A tyrosine on one of the target's helices sits at the heart of this site, where methionine, isoleucine and histidine side chains from the starting binder's sheet gather around it. The target is a YacP-like NYN domain protein from Chlamydiota, possibly just one domain of it, and the binder is an 89-residue minibinder. Every structure and every change in binding described here is a computed prediction, unconfirmed by measurement.

Target sequence: MRYFVDGYNLLFHLTKKRNPLRQYRHELITYFANSISSFLDIVLVFDGSDPHEKHSTKHHIDQVEIIYTPMCMTADFYIFEEIQLHKNPAHTTVVSNDQELIIRCRALGAKTLSLTDFLSYIAKKNAKKKRSIVTPAQETSQEIFRLLKIFEDKLKEP

Starting binder: MTFREALERLRRKAEEKPNLTLMSMPIGYDDDGNILYHLELFDDGDEGGSFRFPKDEDDGNRLRITFPGNDDPDLIRLLAAMAAFIDRL

This is the structural model for those sequences.
């Protein structure tokens, strides 16, 4: 199963910011890619902003493929065209909250998921593969209390 | 106040601040079946942030925490204190 994910739609879903700083966007993408088990074939697609780039560029972060489209092509158009050209669209899944993209890709025979359902699916898969995933350590109750006191002390400062 | 209300208030306060980005993502489940959330708060002000967050001394301009979505009173108080601190920025 190959998952096509609308990149800016994902970032907006995670942050509710349309344009997070470029450096922080890269860190979010890296964090997302590292949180995914090797069992998923994911393509994360972004609109390109380089007017000199005539073709889509491909990068990898761990097992996640990162596509930046040329400026003349939207991420939606790239995803739709990839599914349209796919030999077996039933082996593709589009992950987006954009209903127009979802409807068009479903009409091609692709499966579809919301970002909420996709992230929940990833969390369940990560829980089953505890041994192979670098998951950030859960804060202990003592660490939560320490942070609470630090923030409360900050609130006392003028 | 519930965990969900405290987290949503924190998200709204961070959204109101143009130089702050808050990310929260479900990353797994704990042994009790609670959703594990990873939360990052990043301040991208001109000098790597207007101030240092209390936990992460190395980055100075971000906070990273991972916690189960449960009704632990200290967790709820922490999220509320974070929201109040952000509101002052």

That tyrosine is the target's Tyr31. The binder's first two strands cover it and the nearby Leu14, Tyr24 and Phe32, while the binder's second helix lies along the target's Ile144, Leu148, Phe151 and Leu155. Each round makes substitutions in the template, the best binder so far, and is judged against it.

With K17Q and L75F, the binder is predicted to hold the target less firmly, and it has no reliable pose. In the template, loop residue Lys17 makes a backbone hydrogen bond to the target's own Lys17, and Leu75 in the second helix rests on the target's Ile144. Glutamine keeps a backbone, so a rigid ring crowding Ile144 is a plausible cause, though neither substitution is tested alone.

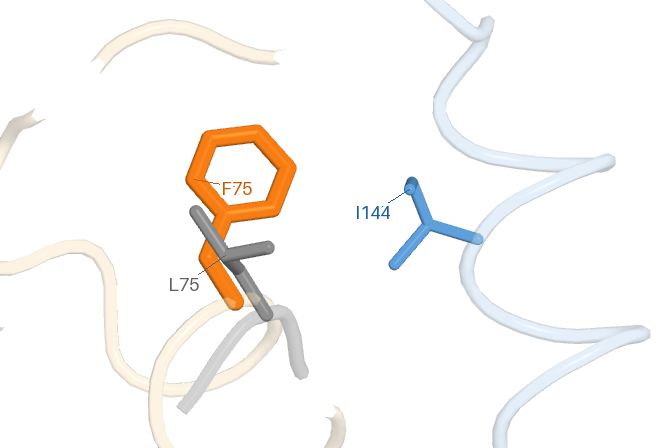
L75F beside the target's Ile144, with the old side chain gray, the new one orange and the target's residues blue. These views use one predicted model apiece and draw its polar contacts as dashes; the text goes by what most predictions agree on, which may be fewer bonds.

Round two logs E15N and F42H, with predicted affinity roughly maintained. In the first helix, Glu15 touches the target's Lys16 and makes a backbone hydrogen bond to its Lys17; asparagine instead bonds to the backbone of the target's Thr15 and leans on that Lys17. On the second strand, histidine meets the target's Tyr24 as phenylalanine does, suggesting that either flat ring can serve. The template stays.

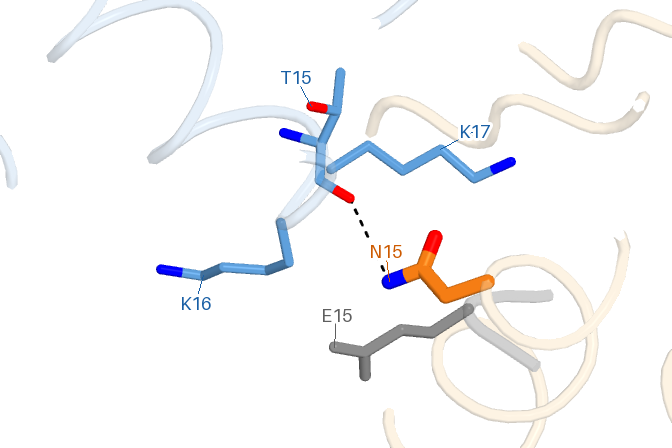
E15N with the target's Thr15, Lys16 and Lys17.

G28V with F42L is a probable large impairment, leaving the placement uncertain. Gly28, on the first strand, only grazes the target's Ala123 and may have no room for a branched side chain. Leucine at 42 also removes the ring against the target's Tyr24, which histidine preserved.

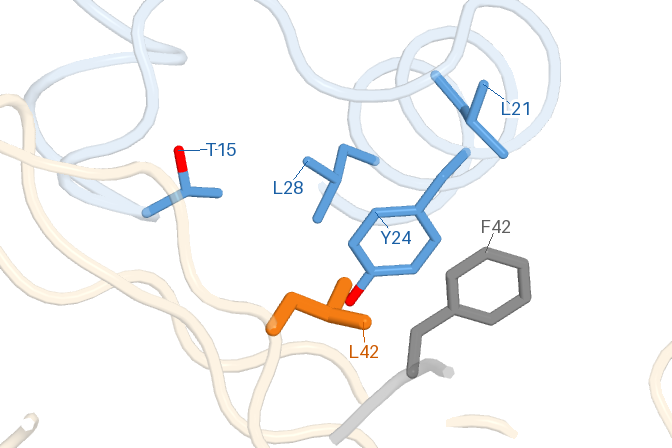
F42L, laid onto the template's pose, with the target's Thr15, Leu21, Tyr24 and Leu28.

With D31A and H38R, the modelled hold weakens and no dependable complex emerges. The binder's Asp31 is a loop residue without a lasting target contact, whereas its His38, on the second strand, sits against the target's Tyr31 and Pro136. A long, charged arginine probably fits there less well than a compact ring.

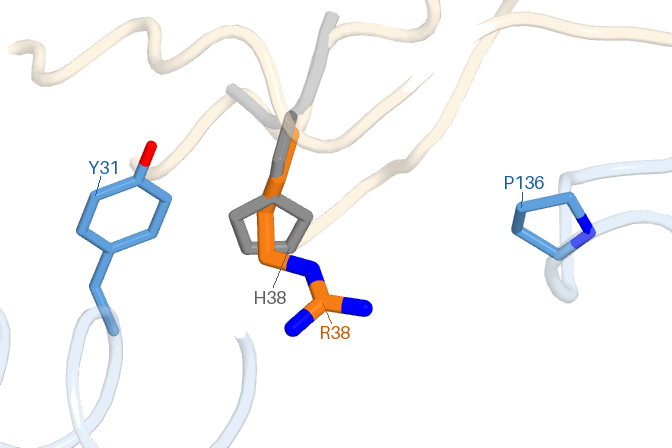
H38R with the target's Tyr31 and Pro136.

Next come M25E and F85W. Predicted affinity worsens, and the pose is unresolved. Met25 reaches from the first strand to the target's Leu14, Tyr31 and Phe32, a greasy patch where burying a carboxylate should be costly. Phe85, in the second helix, lies on the target's Phe151 and Lys154, and tryptophan may be too broad for that spot.

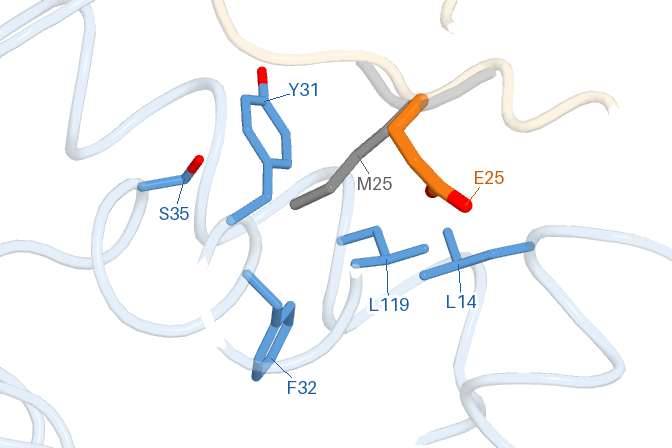
M25E, laid onto the template's pose, among the target's Leu14, Tyr31, Phe32, Ser35 and Leu119.

P26Q with G28F is a probable impairment, with no trustworthy placement. The binder's Pro26 rests on the target's Leu119, and glutamine replaces its nonpolar ring with a flexible polar chain. Position 28 again gains bulk near the target's Ala123, consistent with a shortage of space there.

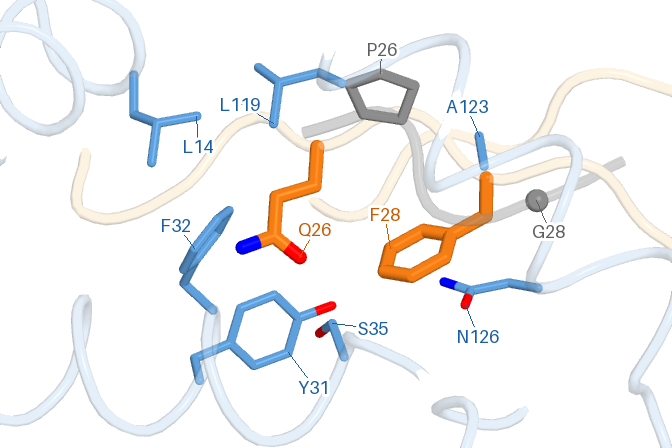
P26Q and G28F, laid onto the template's pose, with target residues including Leu119, Ala123 and Asn126.

With R62Q and R64L, the binder is expected to grip less firmly, and its position becomes doubtful. Both arginines are on the third strand: Arg62 forms a salt bridge with the target's Glu27, and Arg64 brushes the target's Glu27 and Glu139. Removing both positive charges likely costs attraction to these acids.

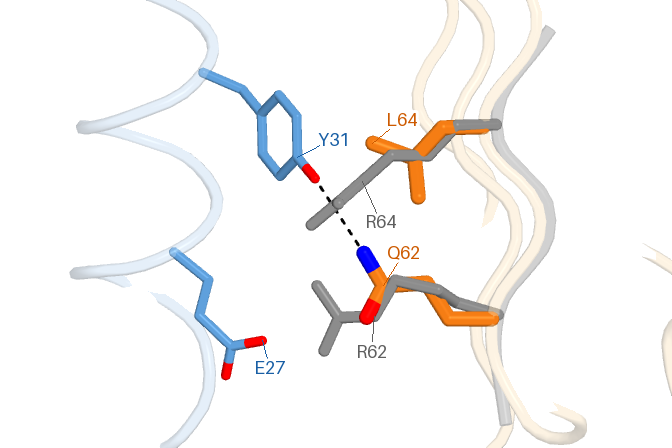
R62Q and R64L with the target's Glu27 and Tyr31.

Round eight logs I27L and Y29L, both on the first strand. Computed affinity worsens, without a settled pose. The binder's Ile27 contacts the target's Tyr31, Thr135 and Pro136 and makes a backbone hydrogen bond to its Asn126. The binder's Tyr29 spreads across the target's Ala123, Lys124 and Ala127. Leucine is still hydrophobic, but lacks isoleucine's strand-favoring branch and tyrosine's broad face, so shape may matter here.

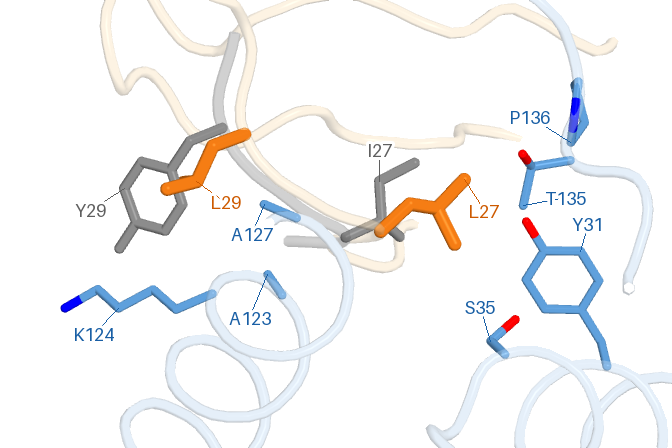
I27L and Y29L with target residues including Tyr31, Ala123, Lys124, Ala127 and Pro136.

L22E with E40R is a probable large impairment, and no convincing complex forms. Leu22, on the first strand, skims the target's Leu14 and Thr15, while Glu40, on the second, hydrogen-bonds to the target's Tyr24. Arginine cannot accept a bond from that hydroxyl as glutamate can, and a new charge at 22 could also unsettle the sheet.

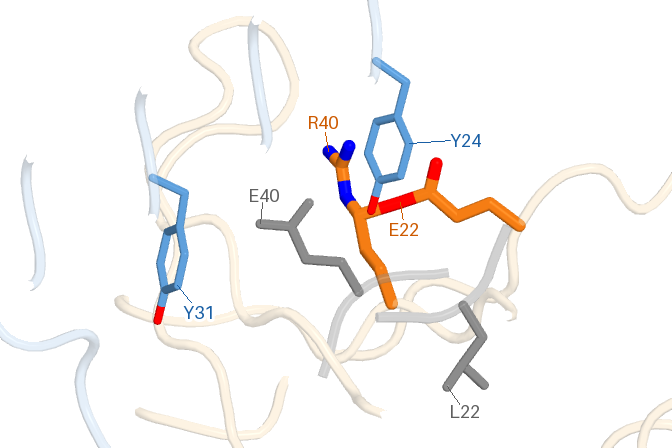
E40R and L22E, laid onto the template's pose, with the target's Tyr24 and Tyr31.

With T66I and F67W, the predicted hold is looser and the arrangement unclear. The binder's Thr66, on the third strand, touches the target's Ala137 and Gln138 and pairs backbone to backbone with its Glu139. The neighboring Phe67 scarcely reaches Gln138. Larger side chains might disturb this close approach of the two main chains.

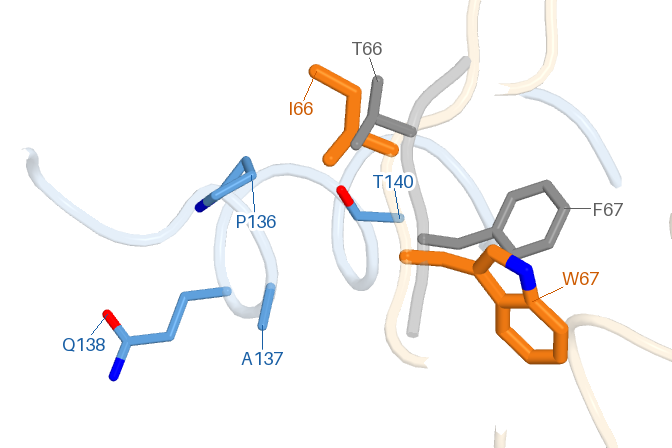
T66I and F67W with the target's Pro136, Ala137, Gln138 and Thr140.

K17N and F85L follow. Predicted affinity worsens sharply, with no reliable docking. Asparagine could reshape the binder loop that bonds to the target's Lys17. Leucine at 85 gives up the aromatic face against the target's Phe151 and Lys154, and may cover them too thinly.

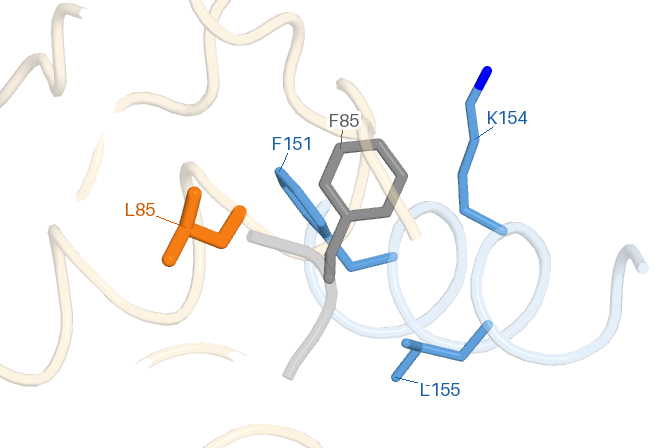
F85L, laid onto the template's pose, with the target's Phe151, Lys154 and Leu155.

E15M with D30E is a probable impairment. Methionine still touches the target's Lys16 but loses the backbone hydrogen bond to its Lys17. On the first strand, Glu30 gains a hydrogen bond to the target's Gln138, which aspartate hardly reaches. However, the binder's Ile27 leaves the target's Tyr31, and its Tyr29 leaves the target's Ala127. The new bond apparently does not repay these losses.

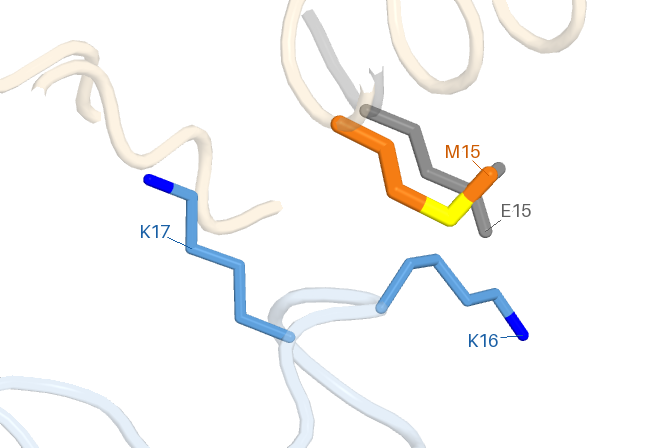
E15M with the target's Lys16 and Lys17.

With S24L and F85Y, the binder is predicted to hold the target more firmly, and this becomes the template. On the first strand, Leu24 only grazes the target's Leu14, as serine did. Tyr85 keeps the target's Phe151 and Lys154 and adds its Leu155, perhaps because it extends the ring without tryptophan's width. Elsewhere, the binder's Asp44 gains the target's Tyr24, and its Asp56 forms a salt bridge with the target's Arg146. The binder's Ile27 loses the target's Pro136, and its Lys55 loses a salt bridge to the target's Glu139. The credit cannot be divided between the two substitutions.

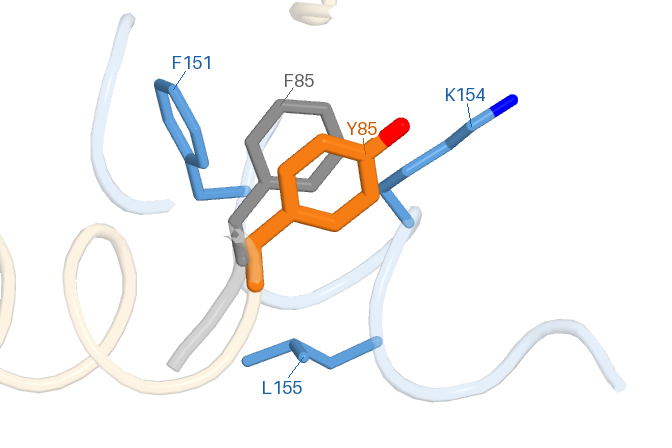
F85Y with the target's Phe151, Lys154 and Leu155.

Round fourteen logs L24A and I27L, and computed affinity worsens greatly. Ala24 still just brushes the target's Leu14. Leu27 keeps the target's Tyr31 and picks up its Pro136, but loses the backbone hydrogen bond to its Asn126. The binder's Met23 and Leu75 also slip off the target's Thr15 and Ile144, respectively. I27L has now appeared in two weaker designs, hinting that isoleucine positions this strand better, though the smaller residue at 24 may contribute.

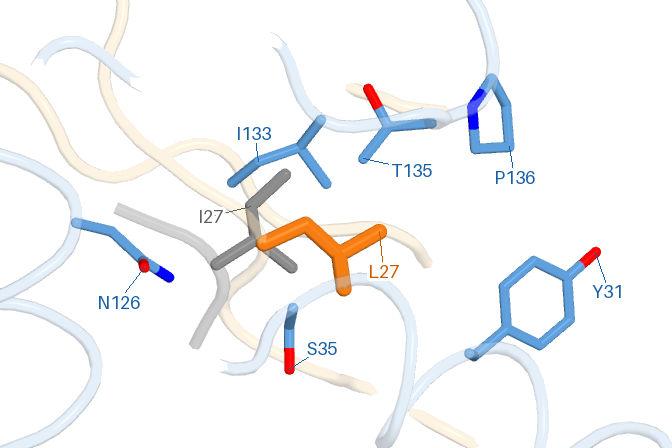
I27L with target residues including Tyr31, Asn126, Thr135 and Pro136.

L75R with M82A is a probable large impairment, with no credible pose. In the second helix, arginine puts a charge where Leu75 meets the target's Ile144, and alanine withdraws the long Met82 side chain from the target's Phe151. Both plausibly weaken the helix's hydrophobic face.

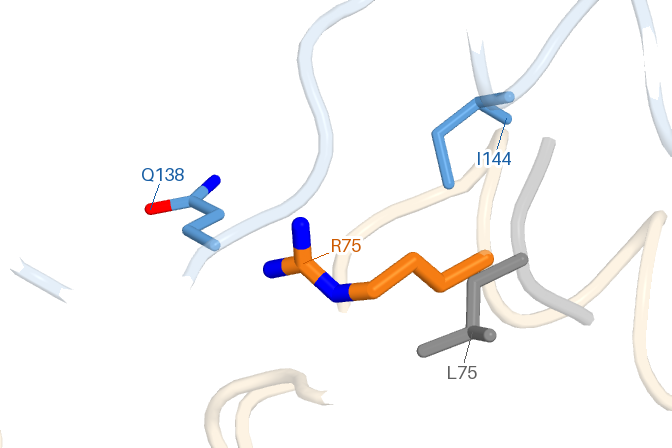
L75R with the target's Gln138 and Ile144.

With D43Y and P54T, the modelled hold is firmer, and the pair enters the template. Position 43, on the second strand, has no lasting target contact as either residue. In the binder's loop, Pro54 lies on the target's Ile150, Phe151 and Lys154, whereas Thr54 only skims its Arg146, and the binder's Asp56 loses its salt bridge to that arginine. These contacts do not explain the gain.

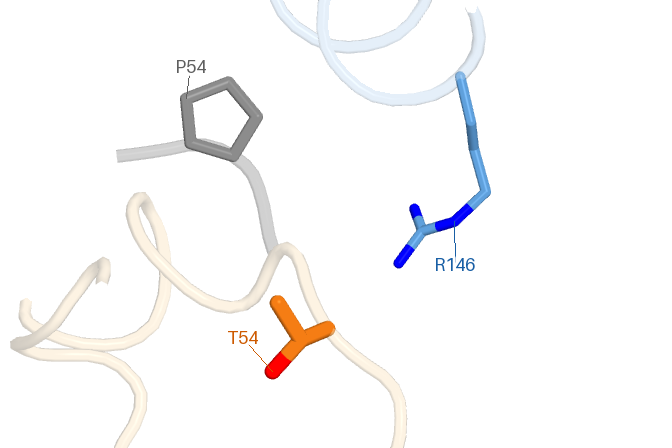
P54T near the target's Arg146, with the old binder laid onto the new pose.

The best design overall carries S24L, D43Y, P54T and F85Y. It is predicted to bind far better than the start, with a confidently modelled interface in which the binder's Leu24 pairs backbone to backbone with the target's Leu14, and its Phe53 rests on the target's Phe151.

Final binder: MTFREALERLRRKAEEKPNLTLMLMPIGYDDDGNILYHLELFYDGDEGGSFRFTKDEDDGNRLRITFPGNDDPDLIRLLAAMAAYIDRL

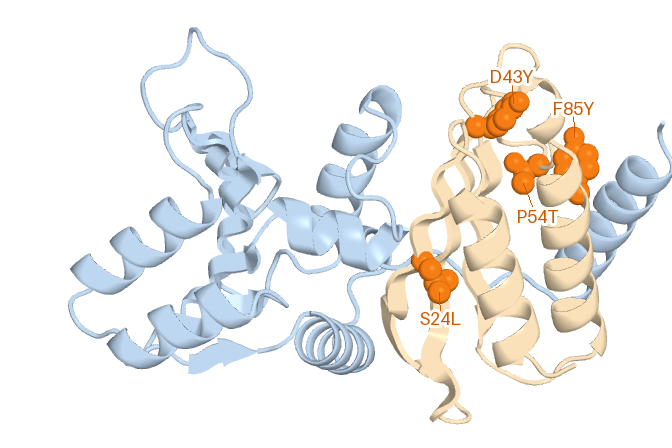
The final complex, with the target pale blue, the binder pale orange and side chains that differ from the start as orange spheres.

Because substitutions always come in pairs, the preferences at single positions remain inferences. The predictions favor covering two hydrophobic surfaces. Around the target's Leu14, Tyr31 and Phe32, they favor methionines at binder positions 23 and 25 and histidine at 38, continuing along the first strand with Pro26, Ile27, Gly28 and Tyr29. Along the target's Ile144 to Leu155, they favor the binder's Leu75, Leu78 and Met82, with a single aromatic ring at 85, tyrosine in the best design.

At the edges, the target's Tyr24 appears to want a ring at binder position 42 and a hydrogen-bond acceptor at 40, and its Glu27 a positive charge at 62. The favored designs also keep backbone hydrogen bonds at binder positions 17, 27 and 66. The predictions argue against charges at 25, 38 or 75, bulk at 28, and leucine in place of the isoleucine at 27 or the rings at 29, 42 and 85.